The target was the ClpX C4-type zinc finger protein from an unclassified Nocardia.

Target sequence: MSVEVEQSCSFCTKPSSAVRRLVAGPGVYICDECVALSATIIADVEAGTTPEQEAARRSRHPDYSAGEILTLLPAVAANAARVQADLAGWIGRLRAHGVDWPMIADTLGLDVDTTRRRFDGDV

Starting binder sequence: SEALAEALKRVWREISLIAADDMLAFRAMARIVHVMRNRGEYPSERAAAEEIAGMIERLFKDLQRRYELTEEEVSKIREGLEEFKRVGGQ

In silico complex, binder last:
Amino acid sequence: MSVEVEQSCSFCTKPSSAVRRLVAGPGVYICDECVALSATIIADVEAGTTPEQEAARRSRHPDYSAGEILTLLPAVAANAARVQADLAGWIGRLRAHGVDWPMIADTLGLDVDTTRRRFDGDV
Amino acid sequence: SEALAEALKRVWREISLIAADDMLAFRAMARIVHVMRNRGEYPSERAAAEEIAGMIERLFKDLQRRYELTEEEVSKIREGLEEFKRVGGQ
């Protein structure tokens, strides 16, 4: 139909053609391989930790290098763009239903001028 | 092959206890799982195991830098990796 960019897993970045299935979330996807891996990680943490150990682990943050952060950025930026496009699309549908800008702004917790600047497609 | 999968699970357990919230560790683990699942596409199971061992080694070095692991944590991951290499070399 239209040209759709091949979707990819938001977790591991593999394209849909390289995995069995993507599962959709709000502006994100997770593949079958990452679902299975996530389940394993959760099970291992739950089996291996007490509440005290879990609290200690949560206070422990990875010290990413600048190079590691730069490695993360493309996927994070792509996910942010996808979520923003979805949000803009939903707001467009609200406008098509006759919902006015003050109501949309109130829903988003923004003032009307900011809301129109961000989402009014006639810019 | 099942012995290899079990050895990998033991390594995963140790890494998960340290790095469950680490996005880069997650991506590295996902790549390793992918190779493991597709190991039949390699010339031999030994070849796939060698690639996986190298990937685990790189992940381990990254974890050692990021977290300043305790001697116990280092020992447990190293033991798991050596067992994986032993099983994969057969």

All structures and effects on binding described here were predicted by computer, and none was measured in a laboratory.

## Step 1: D21E

The binder's D21, in the loop after helix 1, formed a salt bridge with the target's R57. Lengthening it to glutamate left predicted affinity essentially unchanged. E21 held no lasting contact with the target, suggesting that the bridge contributed little. The starting design remained the parent sequence, the base for the next mutation.

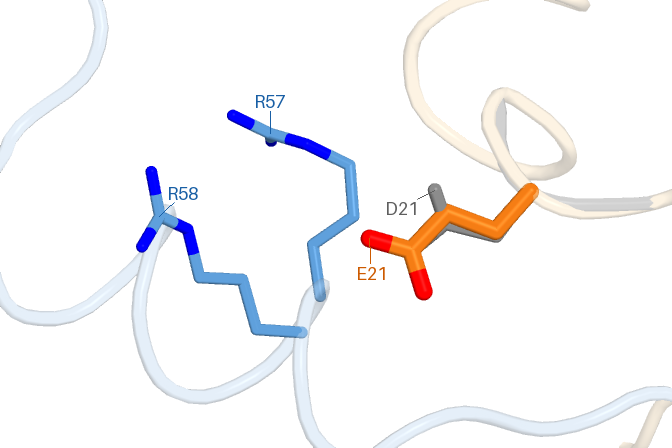
D21E is shown near target R57 and R58, with the old side chain in gray, the new one in orange and target residues in blue. Only one of the repeated predictions is pictured each time, with dashes for its possible hydrogen bonds; only those that persist from model to model count as bonds in the text.

## Step 2: H34R

On binder helix 2, H34 lay against target K14 and E33 and hydrogen-bonded to the latter. The arginine variant matched the parent sequence in silico and was set aside. R34 made a salt bridge with E33 and a hydrogen bond to the backbone of target A18, but repulsion from the nearby K14 may have offset these gains.

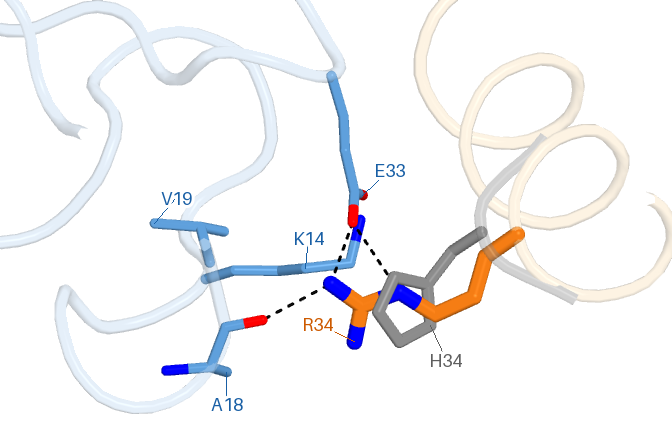
H34R is shown with target K14, A18, V19 and E33.

## Step 3: R66K

R66, on binder helix 3, touched target P62 and Y64, paired with E68 and shared a backbone hydrogen bond with D63. With lysine here, predicted affinity held steady, and the mutation was not kept. K66 retained only the salt bridge, and binder D22 lost its hold on Y64. New contact between binder M23 and Y64 may have compensated.

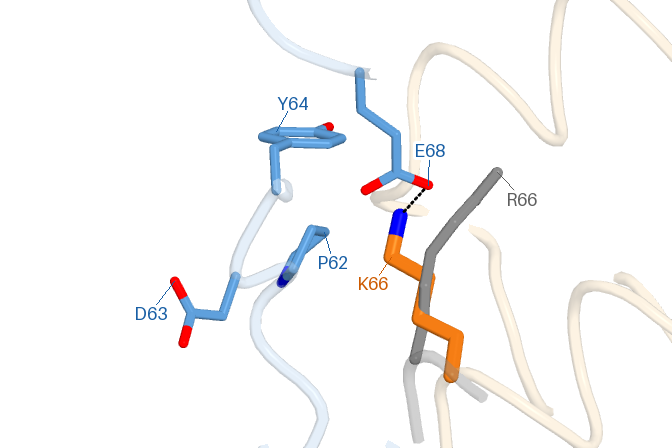
R66K is shown with target P62, D63, Y64 and E68.

## Step 4: R65K

The neighboring binder residue, R65, also formed a salt bridge with target E68. Lysine performed about as well in silico, so the parent sequence stood. Although still positive, K65 found no stable partner, which implied that this bridge was dispensable.

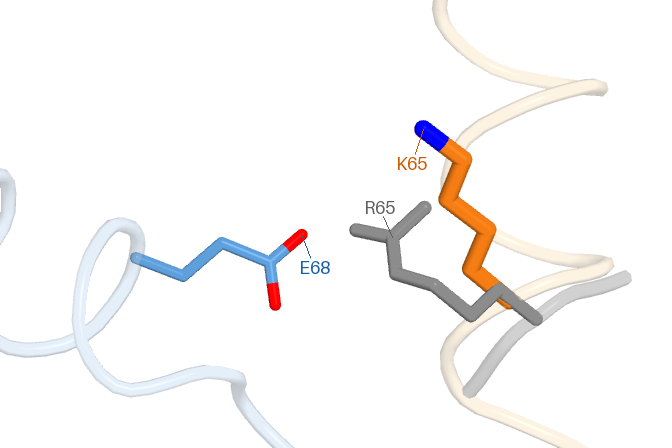
R65K is shown with target E68.

## Step 5: F26Y

F26, on binder helix 2, nestled against a hydrophobic patch of target F11, C34, L37 and I41. Adding a hydroxyl made no appreciable difference to predicted affinity, and phenylalanine stayed. Y26 preserved those contacts and hydrogen-bonded to target S38 and the backbone of C34. The new bonds perhaps only repaid the cost of taking the hydroxyl out of water.

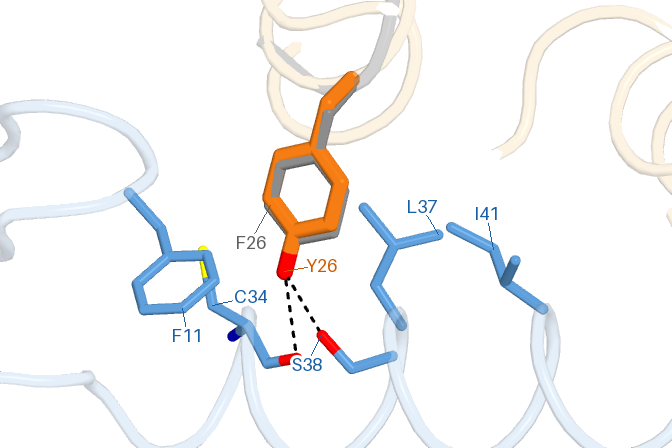
F26Y is shown with target F11, C34, L37, S38 and I41.

## Step 6: Y67R

Y67, on binder helix 3, rested against target R60 and P62. Its replacement by arginine was neutral in silico and was not adopted. R67 hydrogen-bonded to the backbone of R60. Elsewhere, binder S16 and L17 gained hydrogen bonds to the target while binder H34 and R37 lost contacts, possibly an even trade.

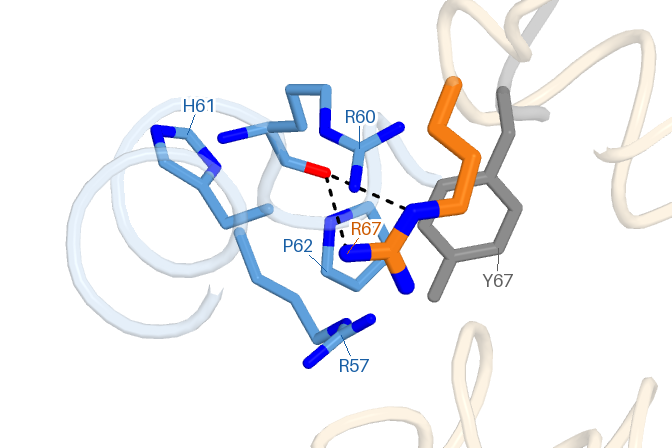
Y67R is shown with target R57, R60, H61 and P62.

## Step 7: D21M

This mutation removed the charge that paired the binder's loop residue D21 with target R57. Predicted affinity hardly moved, and aspartate was retained. M21 made no persistent contact, while binder helix 1 gained interactions and helix 2 lost some. Together with D21E, this suggested that the design did not depend on the R57 salt bridge.

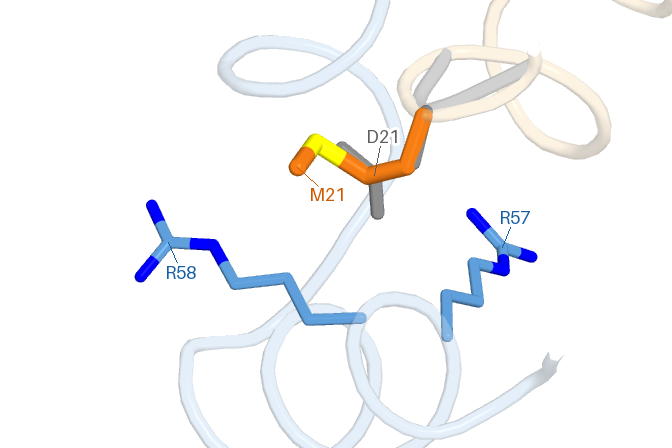
D21M is shown with target R57 and R58.

## Step 8: A20Q

In the same binder loop, A20 only grazed target I41, V45 and R57. The glutamine variant ran level with the parent sequence in silico and was dropped. Its longer side chain settled against V45 and R57, but binder D21 lost its salt bridge. The extra contact apparently added little.

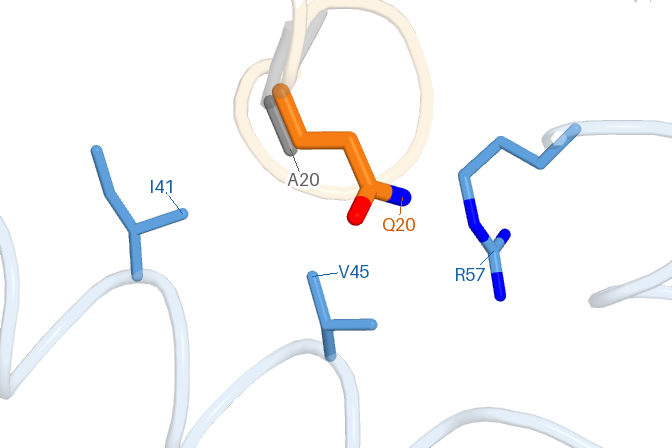
A20Q is shown with target I41, V45 and R57.

## Step 9: M29L

M29, on binder helix 2, contacted target L37 and I41. Predicted affinity was similar with leucine, so methionine remained. The shorter, branched L29 reached only L37. Contact with I41 from this position seemed optional, perhaps because binder F26 also covered that residue.

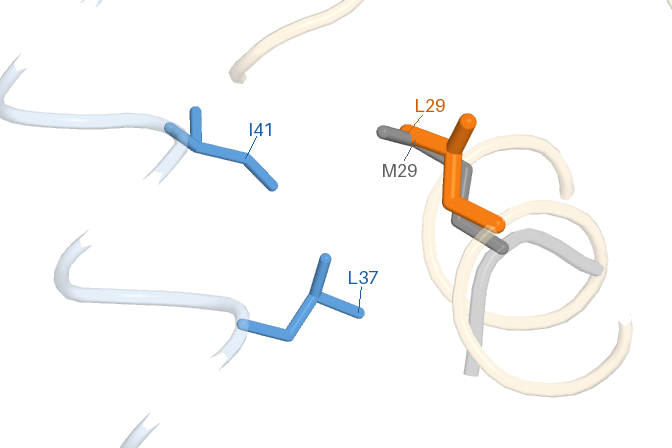
M29L is shown with target L37 and I41.

## Step 10: F60L

F60, on binder helix 3, had no sustained contact with the target. When it became leucine, predicted affinity increased, and F60L entered the parent sequence. L60 did not engage the target either, so the contacts did not explain the gain. A smaller hydrophobic side chain might have suited the binder's own fold better.

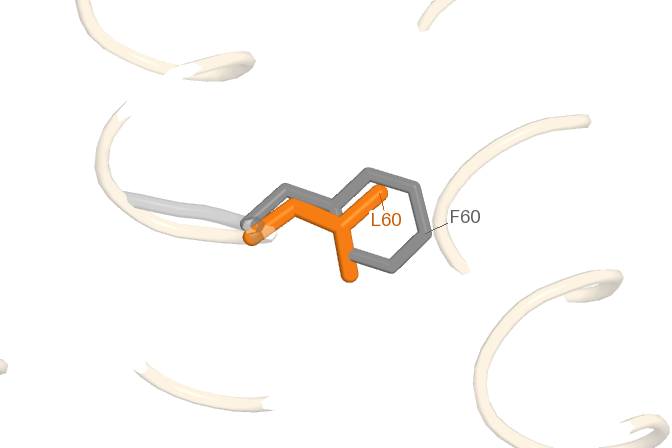
F60L is shown with no target residue close enough to be drawn.

## Step 11: S16N

On binder helix 1, S16 sat against target I41. The asparagine variant outperformed the parent sequence in silico and was carried forward with F60L. N16 still touched I41 and also reached target D44, forming a hydrogen bond, while binder M29 lost contact with I41. The longer side chain probably helped by presenting an amide donor to the carboxylate without giving up its hydrophobic neighbor.

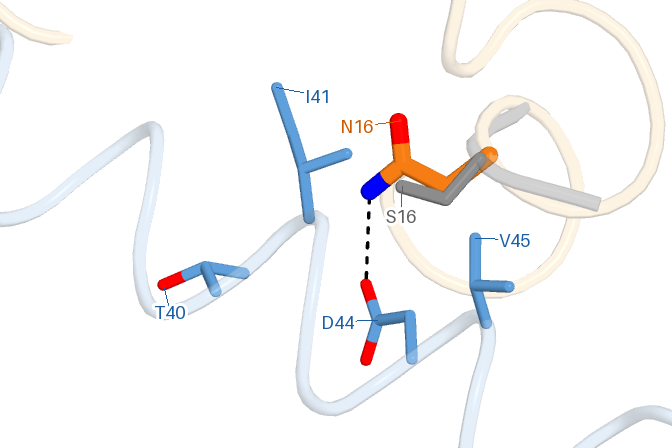
S16N is shown with target T40, I41, D44 and V45.

## Step 12: I18Q

I18, also on binder helix 1, made only glancing contact with target R57 and R60. With glutamine in its place, predicted affinity decreased sharply, and the mutation was rejected. Q18 hydrogen-bonded to R60, while the backbone of binder Y67 lost its bond to that residue. The isoleucine may have supported the binder's hydrophobic core, a role that a polar side chain would fill poorly despite its new bond.

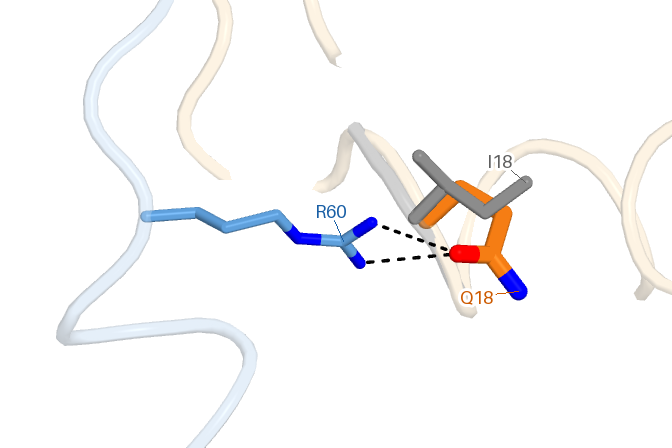
I18Q is shown with target R60.

## Step 13: V33R

V33, on binder helix 2, lacked any regular partner on the target. Introducing arginine left predicted affinity about where it was, and valine stayed. R33 merely brushed target E33 and A36, and binder H34 lost its contacts with target K14 and E33. Contacts gained by binder R27 and M29 may have balanced that loss.

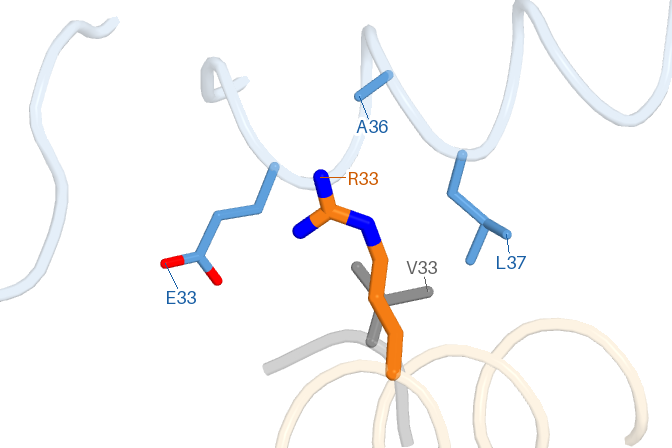
V33R is shown with target E33, A36 and L37.

## Step 14: R46E

R46, on binder helix 3, lay away from the target. Reversing its charge had no clear effect in silico, and the parent sequence was retained. E46 likewise made no contact, so the charge here probably mattered little to the interface.

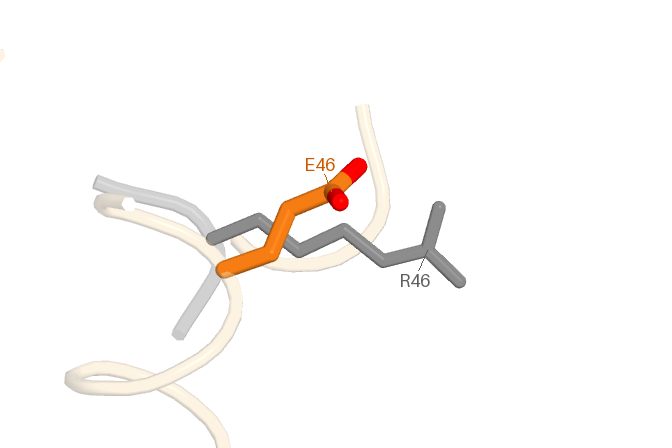
R46E is shown with no target residue near enough to appear.

## Step 15: R27K

R27, on binder helix 2, lightly touched target F11, T71 and L72. The lysine variant neither outperformed nor underperformed the parent sequence in silico and was not kept. K27 skimmed target C12 and T13 instead, apparently exchanging one marginal set of contacts for another.

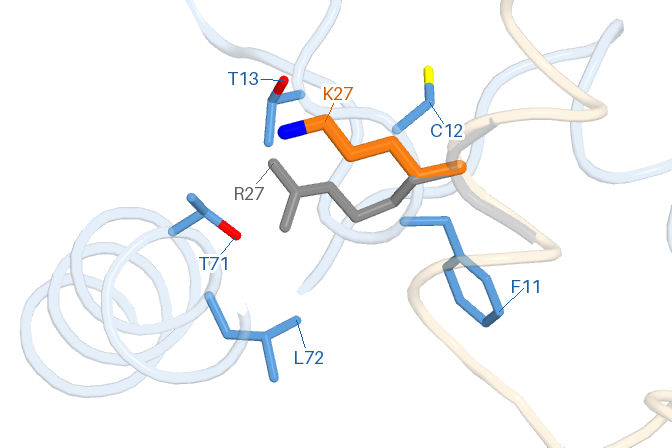
R27K is shown with target F11, C12, T13, T71 and L72.

## Step 16: M23P

At the start of binder helix 2, M23 leaned on target L72 and hydrogen-bonded through its backbone to target Y64. Proline increased predicted affinity and joined the parent sequence. P23 kept the L72 contact but lost the hydrogen bond, while binder R66 gained packing against target D63. Proline often suits the first turn of a helix, and its rigidity may have steadied this part of the interface.

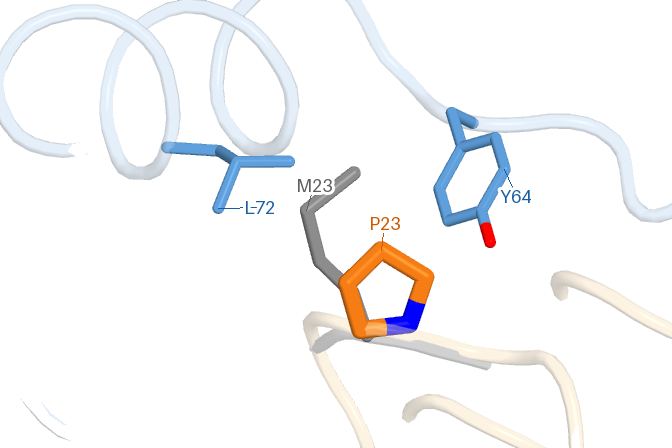
M23P is shown with target Y64 and L72.

## What the predictions favored

The best design combined F60L, S16N and M23P, and it far outperformed the starting binder in silico.

Final binder sequence: SEALAEALKRVWREINLIAADDPLAFRAMARIVHVMRNRGEYPSERAAAEEIAGMIERLLKDLQRRYELTEEEVSKIREGLEEFKRVGGQ

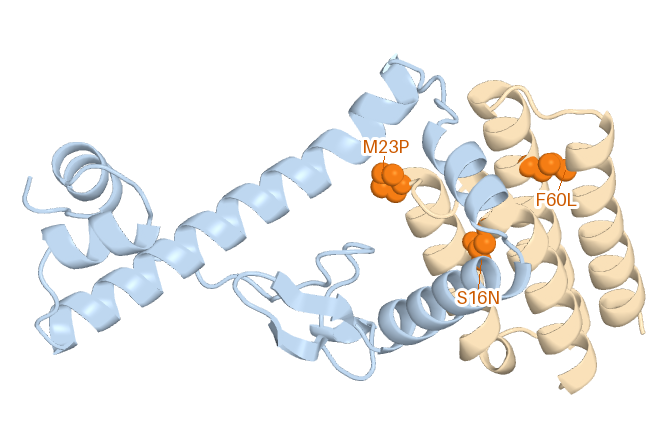
The final complex is shown with the target in pale blue, the binder in pale orange and the side chains changed by S16N, M23P and F60L as orange spheres.

The modelled interface placed an aromatic ring at binder position 26 against target F11, C34, L37 and I41, supported by a hydrophobic side chain at 29. Phenylalanine or tyrosine served at the former, and methionine or leucine at the latter. Binder residues 22 to 24 covered target Y64, E68 and L72. Around these regions, binder H34 and R37 met target E33 and D32, binder R65 and R66 paired with target E68, and binder Y67 and E73 engaged target R60. The substitutions tried among these outer residues changed little.

The predictions favored asparagine at binder position 16 to bond with target D44, proline at 23 to begin helix 2, and leucine over phenylalanine at 60, away from the interface. They argued most strongly against replacing the binder's hydrophobic I18 with polar glutamine. They also gave no reason to pursue hydrogen bonds or salt bridges for their own sake, since new ones at binder positions 26 and 34 brought no predicted gain.